The target is a TfoX N-terminal domain-containing protein from the Terrabacteria group: MFGGIALKLNNRVFACLFKGQLVLKLSKERVDQLVAAHEGENFDPGMGRVMREWVAVDPGTPDEWQALMQEARSFVGALYA

The starting binder is an antibody Fv: VH: QVQLVQSGAEVKKPGSSVKVSCKASGGSFRYSIFSWVRQAPGQGLEWMGWISPFNGRTNYAQKFQGRVIITADESSNTAYMELNSLKSEDTAVYYCAKNFVTSSDDDYGDDPEYSTIWGQGTMVTVSS VL: DIVLTQTPLSLPVSLGDQASISCRSSQSLLSSNGNSYLHWYLQKPGQSPKLLIYKGSNRASGVPDRFSGSGSGTDFTLKISRVEAEDLGVYFCSQYLKGVPVTFGAGTKLELK

The predicted pose of the binder on its target:
Amino acid sequence: MFGGIALKLNNRVFACLFKGQLVLKLSKERVDQLVAAHEGENFDPGMGRVMREWVAVDPGTPDEWQALMQEARSFVGALYA
Amino acid sequence: QVQLVQSGAEVKKPGSSVKVSCKASGGSFRYSIFSWVRQAPGQGLEWMGWISPFNGRTNYAQKFQGRVIITADESSNTAYMELNSLKSEDTAVYYCAKNFVTSSDDDYGDDPEYSTIWGQGTMVTVSS
Amino acid sequence: DIVLTQTPLSLPVSLGDQASISCRSSQSLLSSNGNSYLHWYLQKPGQSPKLLIYKGSNRASGVPDRFSGSGSGTDFTLKISRVEAEDLGVYFCSQYLKGVPVTFGAGTKLELK
């Protein structure tokens, strides 16, 4: 499912690279907002359906990706605290 | 039901500023995108910029960079657009628009539905 | 900026006619997942625009099925299978490709002959 590099917090993936995109775990509301802004797309792991708490983002500046990865790390951390 | 209500028409002198409000009801204010688009009389639509209330992040069209300020106030569910150093060519109807995706409780499913709702528009006239 | 060229600029019709409006983009509007970030709006006289079609071919909620969108990348078409009186007005295409300013076509006025 998540081929290649994955980042984990407490053994739970919060970010990975998938087919040249950064895939991030965030709340459904935040994913929806990024999609509404055309700054990300719903993540489809290849089955023709989407995972609502995951967003796929095209390459951007390192600062943009770092900010999104930090947001995802915080979200996953709060889920399992 | 999502609804956007804008402030009333304004008449301004060149060199002054205008601040238009856009009060939203229905749906999430925080997790939506608010855009500002204007339409000069008899002309097409021109995008000015947008704001994410979640984190206050804005994007401005280059033409308006330095003259436009877009803000959002979560306590009143109101977005604002301020345009400074007005000129006669700024005479237009100014629209706010809300971009959002209809949420689902399903964790895995079909693509969510995309929606855009526009305010009624605010006429701003710039004349001597 | 991405230029959207609409044709025709004016489209006279009789009620019940099929209508077809073209929007051509100066560069591709495809995302990496195959979505085309082109939307269609209708603006009736004295009203704000209303969304008809999003991402090239998806009807917005409440839009009658006589409206359909097609195309991908650079060439897009909006069709109305049978024009009704409430369909009259100006149709705009718009692009929302990430990292570029949002732009609109000049509009196509659908009007009675």

Binder residues are marked VH or VL and numbered sequentially along each chain; unmarked residues belong to the target. All structures and changes in binding described here come from computation, not experiment.

The site centres on a target helix that includes Lys28, Gln33 and Ala36, and the following loop carrying His38 and Glu41. CDR-H1 and CDR-H2 meet the helix, while VL meets the loop. The long CDR-H3 reaches from the helix to another loop around Val50 and Arg52. The starting binder is the first running best.

## Design 1: VL position 98

Does VL Lys98Thr make the association with the target less stable?

Prediction: No, stability is about the same. In CDR-L3, the lysine rests against Glu39, whereas threonine hydrogen-bonds to the backbone of His38. One contact may compensate for the other. The substitution is not kept.

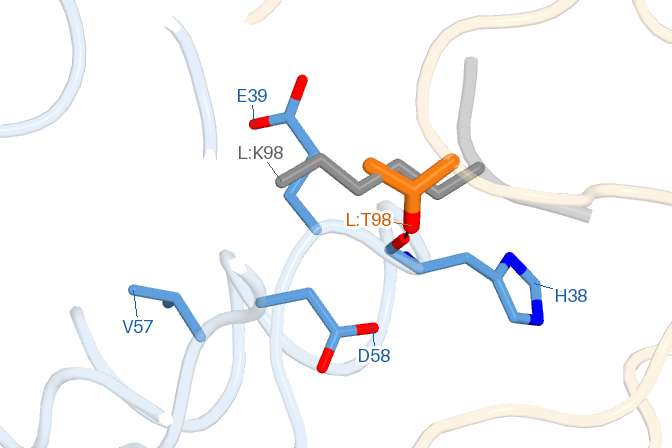
VL Lys98Thr, with the old side chain in gray, the new one in orange, and target His38, Glu39, Val57 and Asp58 in blue. Each close-up shows one of several predicted models, with close polar atoms joined by dashes; the text follows the consensus of the predictions, so the two can differ.

## Design 2: VH position 54 and VL position 33

If VH Phe54Tyr and VL Asn33Gln were the only differences from the running best, would binding remain the same?

Prediction: No, it would increase. In CDR-H2, tyrosine preserves the ring's contact with Arg30, adds one with Gln33, and turns simple contact with Glu71 into a hydrogen bond. In CDR-L1, the longer glutamine gives up asparagine's hydrogen bond to Glu41 but stays against it, bonding instead to Gln21 and the Asn42 backbone.

These gains seem to outweigh the loss of backbone hydrogen bonds from CDR-H1 to target Gln33, though neither substitution can be credited alone. Both enter the new running best.

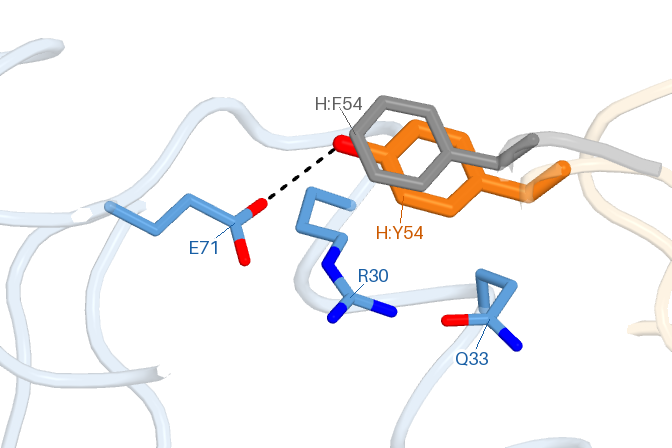
VH Phe54Tyr beside target Arg30, Gln33 and Glu71.

## Design 3: VH position 52 and VL position 37

With VH Ser52Arg and VL Tyr37Leu, would the binder hold the target more firmly?

Prediction: No, far less firmly. The small CDR-H2 serine hydrogen-bonds to Gln33, and the CDR-L1 tyrosine lies against His38 and Glu41, bonding to the latter. The variant cannot be placed reliably on the target, so its contacts are unknown. Arginine may crowd the helix, and leucine has no hydroxyl to offer Glu41. Neither is kept.

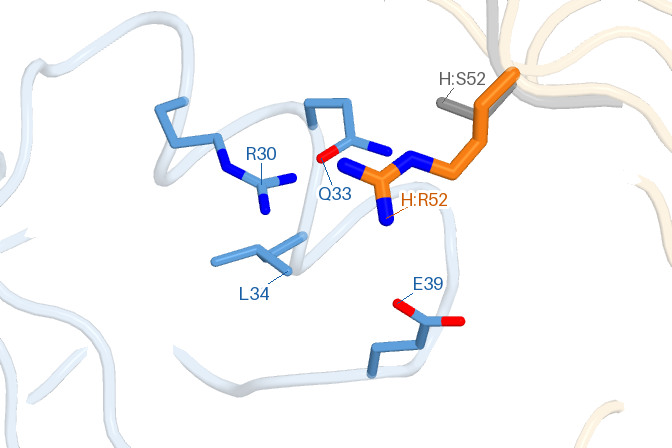
VH Ser52Arg, overlaid on the earlier design's pose, with target Arg30, Gln33, Leu34 and Glu39.

## Design 4: VH positions 31 and 103

Is binding gained or reduced with VH Tyr31His and VH Ser103Glu?

Prediction: Reduced. The smaller histidine in CDR-H1 still meets Glu29 and Gln33 but no longer reaches Arg30. In CDR-H3, glutamate loses serine's hydrogen bond to Asp32 and finds no lasting partner, plausibly because the two acids repel. VL Gln33 also loses its bond to Asn42. Either substitution could be responsible, and both are dropped.

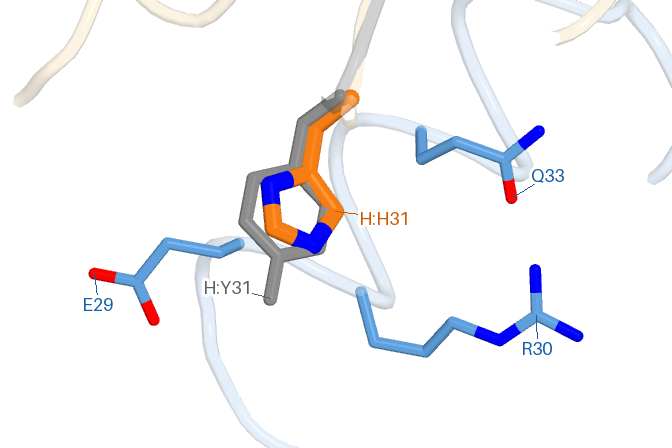
VH Tyr31His beside target Glu29, Arg30 and Gln33.

## Design 5: VH positions 108 and 114

After VH Tyr108Phe and VH Tyr114Trp, does the binder attach better than before?

Prediction: No, about as before. Both lie in CDR-H3. Phenylalanine covers Pro45, Arg49, Val50 and Met51 as tyrosine does, and adds Met47. Tryptophan stays against His38 and also meets Ala36, with the hydrogen bond moving from His38 to the Ala36 backbone. VL His39 now bonds to His38. The new rings appear to do equivalent work, and the running best stands.

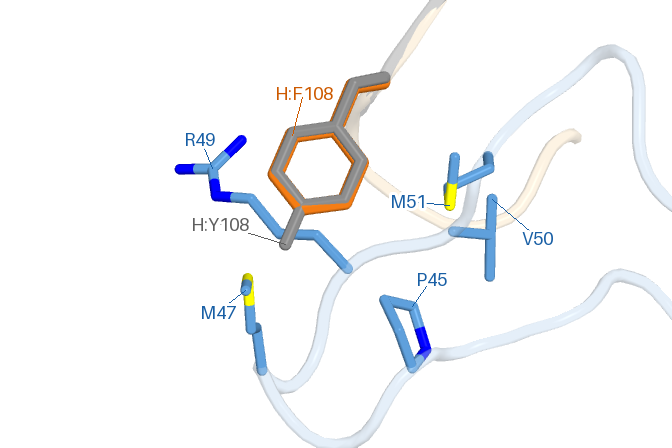
VH Tyr108Phe among target Pro45, Met47, Arg49, Val50 and Met51.

## Design 6: VH position 99

Is the VH Asn99Ile variant worth pursuing for binding?

Prediction: Not for binding, which is essentially unchanged. At the base of CDR-H3, asparagine only grazes Ala36, while isoleucine settles against it. A nonpolar side chain suits alanine's methyl group, but the added contact is probably too small to matter. Asparagine stays.

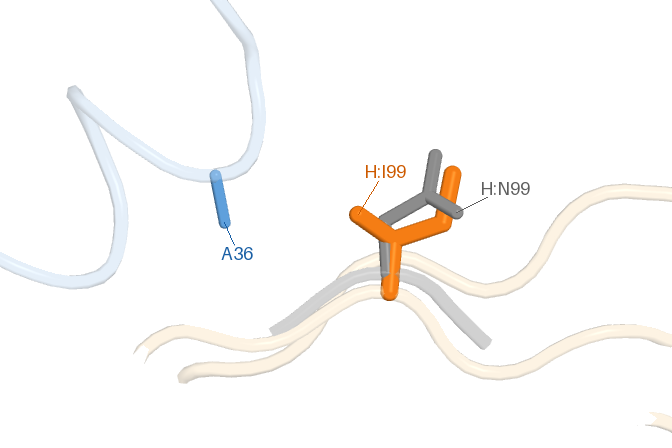
VH Asn99Ile beside target Ala36.

## Design 7: VH position 101

Does VH Val101Lys make the association less stable?

Prediction: Yes, much less stable. This CDR-H3 valine fits against Asp32, Val35 and Ala36 on the helix. Lysine loses Ala36, although it hydrogen-bonds to Asn42, and VH Tyr31 loses Arg30. The likely cost is putting a long, charged side chain on a compact, partly nonpolar patch. Valine stays.

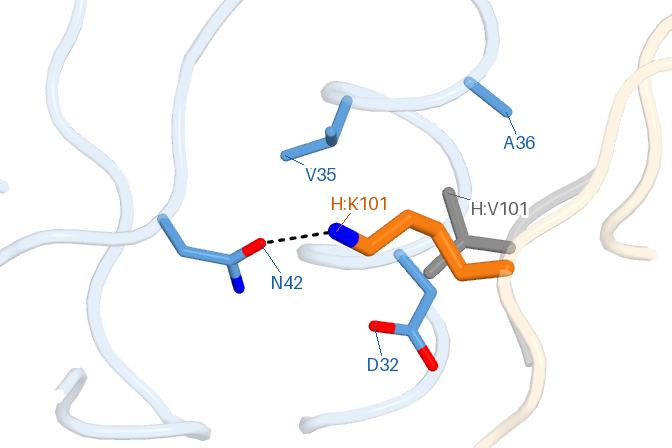
VH Val101Lys with target Asp32, Val35, Ala36 and Asn42.

## Design 8: VL position 96

If VL Tyr96Arg were the only difference from the running best, would binding remain the same?

Prediction: No, it would decrease. Arginine in CDR-L3 still touches His38, but the backbone hydrogen bond to that residue disappears, as does the bond from VL Gln33 to Asn42. An aromatic ring probably supports the histidine better than a flexible, charged chain. The substitution is dropped.

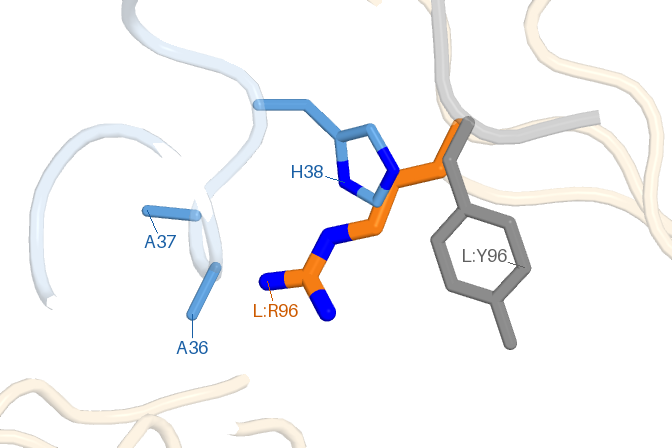
VL Tyr96Arg beside target Ala36, Ala37 and His38.

## Design 9: VH positions 100 and 111

Would VH Phe100Arg and VH Asp111Gln give the binder a firmer hold?

Prediction: No, a weaker one. Both CDR-H3 positions are marginal to the interface. VH position 100 only brushes Ala36 with either side chain, and glutamine adds faint contacts with Asn42 and Arg52 to aspartate's with Val50. Elsewhere, VH Tyr31 loses Arg30. These contacts do not readily explain the decline, which may involve the loop's own shape. Neither substitution is kept.

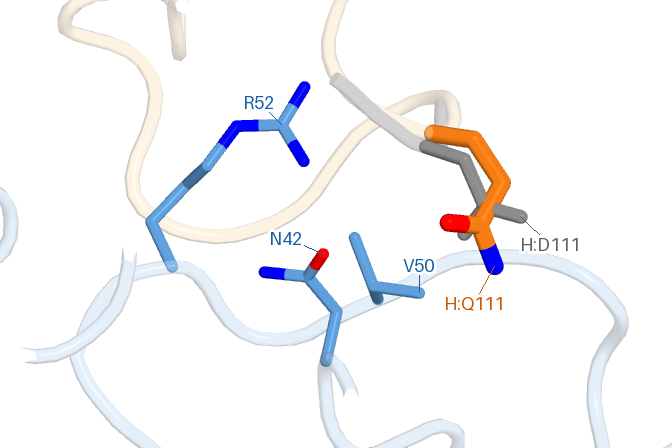
VH Asp111Gln with target Asn42, Val50 and Arg52.

## Design 10: VH positions 106 and 109

Is binding gained or reduced with VH Asp106Thr and VH Gly109Ala?

Prediction: Greatly reduced. In the running best, these CDR-H3 positions make backbone hydrogen bonds to Lys28 and Val50, respectively. Neither replacement keeps a stable contact, and VH Tyr108 loses Pro45 and Arg49. The loop tip seems to pull away, although the contacts do not show why or which substitution is responsible. Both are dropped.

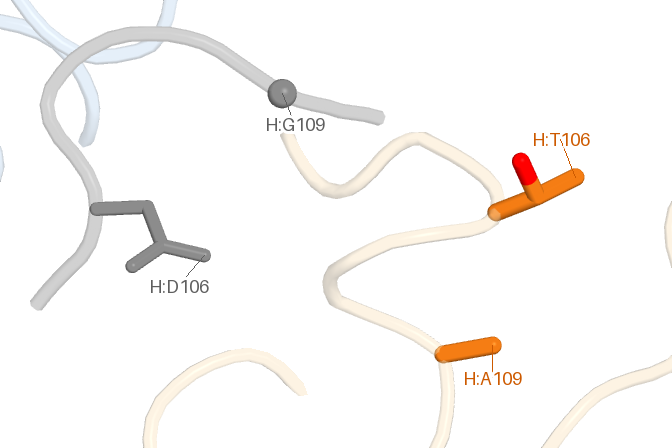
VH Gly109Ala and VH Asp106Thr, with the old binder overlaid on the new pose and no target residue near enough to draw.

## Design 11: VH positions 106 and 109

After VH Asp106Tyr and VH Gly109Tyr, does the binder attach better than the running best?

Prediction: No, about as well. VH Tyr109 preserves the backbone pairing with Val50, lies against Val50 and Arg52, and hydrogen-bonds to Asn42. VH Tyr106 loses the bond to Lys28 and only skims Arg52. Meanwhile, VH Asp107 shifts its salt bridge from Lys28 to Arg52, and VH Ser103 bonds to Lys28.

Since tyrosines fit, bulk alone is unlikely to explain Design 10; keeping the backbone pairing may matter more. The running best stands.

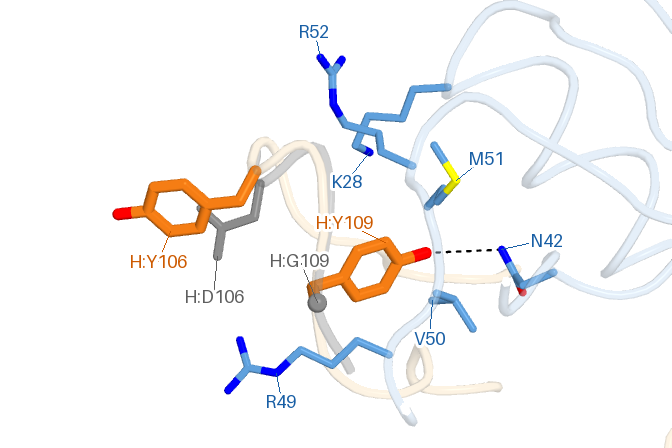
VH Gly109Tyr and VH Asp106Tyr with target Lys28, Asn42 and Arg49 through Arg52.

## Design 12: VH position 54 and VL position 31

Is a variant with VH Tyr54Glu and VL Ser31Asp worth pursuing for binding?

Prediction: No, it binds far worse. The CDR-H2 tyrosine hydrogen-bonds to Glu71 and the CDR-L1 serine to Glu41. No trustworthy bound arrangement emerges for the variant. Each substitution would replace a hydroxyl with a negative charge beside a glutamate, so repulsion is plausible, as is lost ring contact with Arg30 and Gln33. Neither is kept.

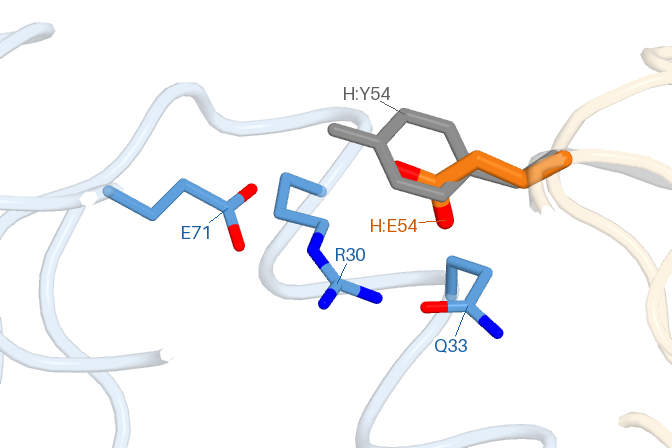
VH Tyr54Glu, overlaid on the earlier design's pose, with target Arg30, Gln33 and Glu71.

## Design 13: VH position 31 and VL position 96

Do VH Tyr31Phe and VL Tyr96Arg make the association less stable?

Prediction: Yes, far less stable. Phenylalanine retains the CDR-H1 contacts with Glu29, Arg30 and Gln33, while the hydrogen bonds lost in Design 8 are lost again. The decline exceeds that with arginine alone, suggesting that the VH Tyr31 hydroxyl helps in this setting, though the contacts do not reveal how. Both are dropped.

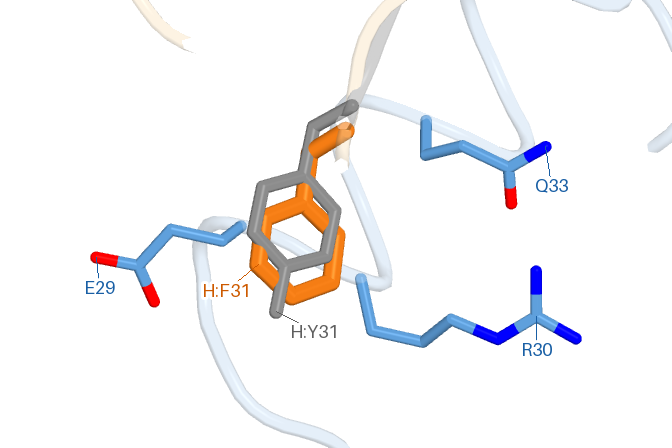
VH Tyr31Phe beside target Glu29, Arg30 and Gln33.

## Design 14: VL position 96

If VL Tyr96Trp were the only difference from the running best, would binding remain the same?

Prediction: No, it would increase. Tryptophan gives up the backbone hydrogen bond to His38 but spans both Ala37 and His38. New hydrogen bonds link VL His39 to His38, and VL Ser32 and VL Lys98 to Asp58, while VH Tyr108 loses Pro45. The broader ring may seat VL more snugly at the helix end. This design becomes the running best.

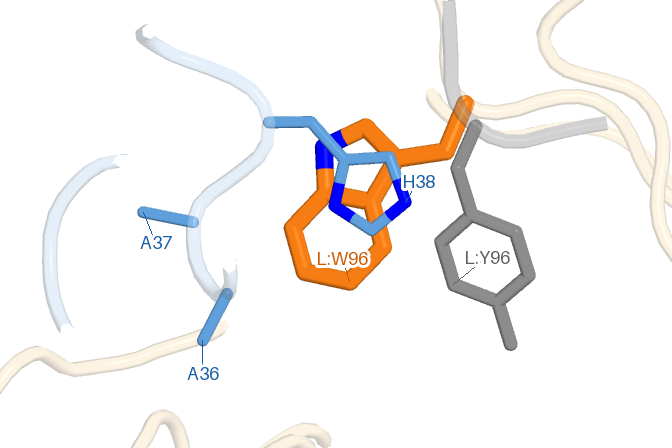
VL Tyr96Trp beside target Ala36, Ala37 and His38.

## Design 15: VH position 108

With VH Tyr108Phe alone added to the running best, would the binder hold on more firmly?

Prediction: No, about as firmly. Phenylalanine keeps Arg49, Val50 and Met51 and adds Pro45 and Met47. This largely nonpolar patch appears to accept either ring, with little role for the hydroxyl. Tyrosine stays.

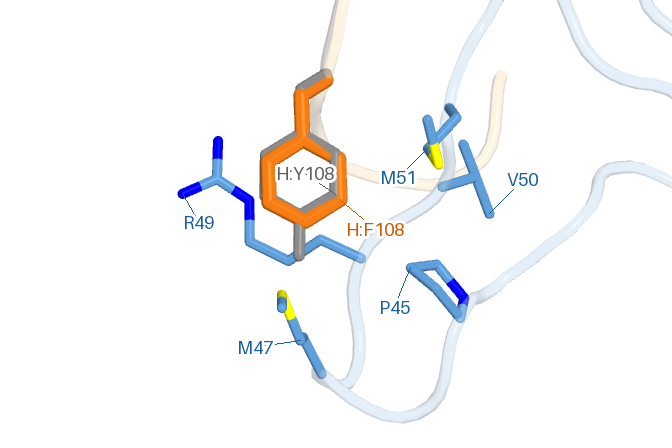
VH Tyr108Phe with target Pro45, Met47, Arg49, Val50 and Met51.

## Design 16: VH position 109

Is binding gained or reduced with VH Gly109Glu?

Prediction: Neither; it is about the same. Glutamate maintains the backbone pairing with Val50 and forms a salt bridge with Arg52. However, VH Pro112 trades Asn42 and Arg52 for Val50, which VH Tyr108 loses. This rearrangement may offset the new charge pair. Glycine stays.

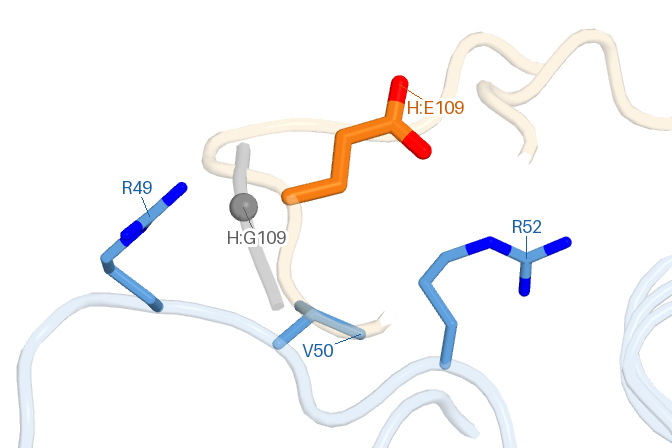
VH Gly109Glu beside target Arg49, Val50 and Arg52.

## What the target wants

The overall best is Design 14, which carries VH Phe54Tyr, VL Asn33Gln and VL Tyr96Trp. It is predicted to bind far better than the start, with a confidently modelled interface.

Its sequence is: VH: QVQLVQSGAEVKKPGSSVKVSCKASGGSFRYSIFSWVRQAPGQGLEWMGWISPYNGRTNYAQKFQGRVIITADESSNTAYMELNSLKSEDTAVYYCAKNFVTSSDDDYGDDPEYSTIWGQGTMVTVSS VL: DIVLTQTPLSLPVSLGDQASISCRSSQSLLSSQGNSYLHWYLQKPGQSPKLLIYKGSNRASGVPDRFSGSGSGTDFTLKISRVEAEDLGVYFCSQWLKGVPVTFGAGTKLELK

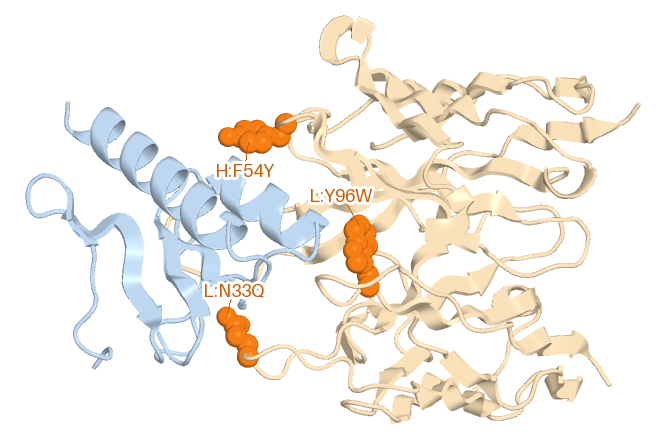
The final complex, with the target in pale blue, the binder in pale orange, and side chains that differ from the start as orange spheres.

Along the helix, the predictions favor compact, nonpolar VH Val101, tyrosine at VH position 31, and the broad ring of VL Trp96 over Ala37 and His38. They also favor neutral hydrogen-bonding groups facing the target's acids and amides: VH Ser52 at Gln33, VH Ser103 at Asp32, VH Tyr54 at Glu71, VL Gln33 at Gln21, and VL Ser31 and VL Tyr37 at Glu41. Support for these polar positions, and for VH Tyr31, comes from paired substitutions and is less certain.

At the CDR-H3 tip, the predictions favor keeping the backbone of VH position 109 paired with Val50, which glycine, tyrosine and glutamate can all do. Tyrosine and phenylalanine serve about equally at VH position 108.

The predictions argue against lysine at VH position 101 and arginine at VL position 96 and, more tentatively, against bulk at VH position 52 or acids facing Asp32, Glu41 and Glu71. An extra contact, even a salt bridge, does not by itself ensure stronger predicted binding.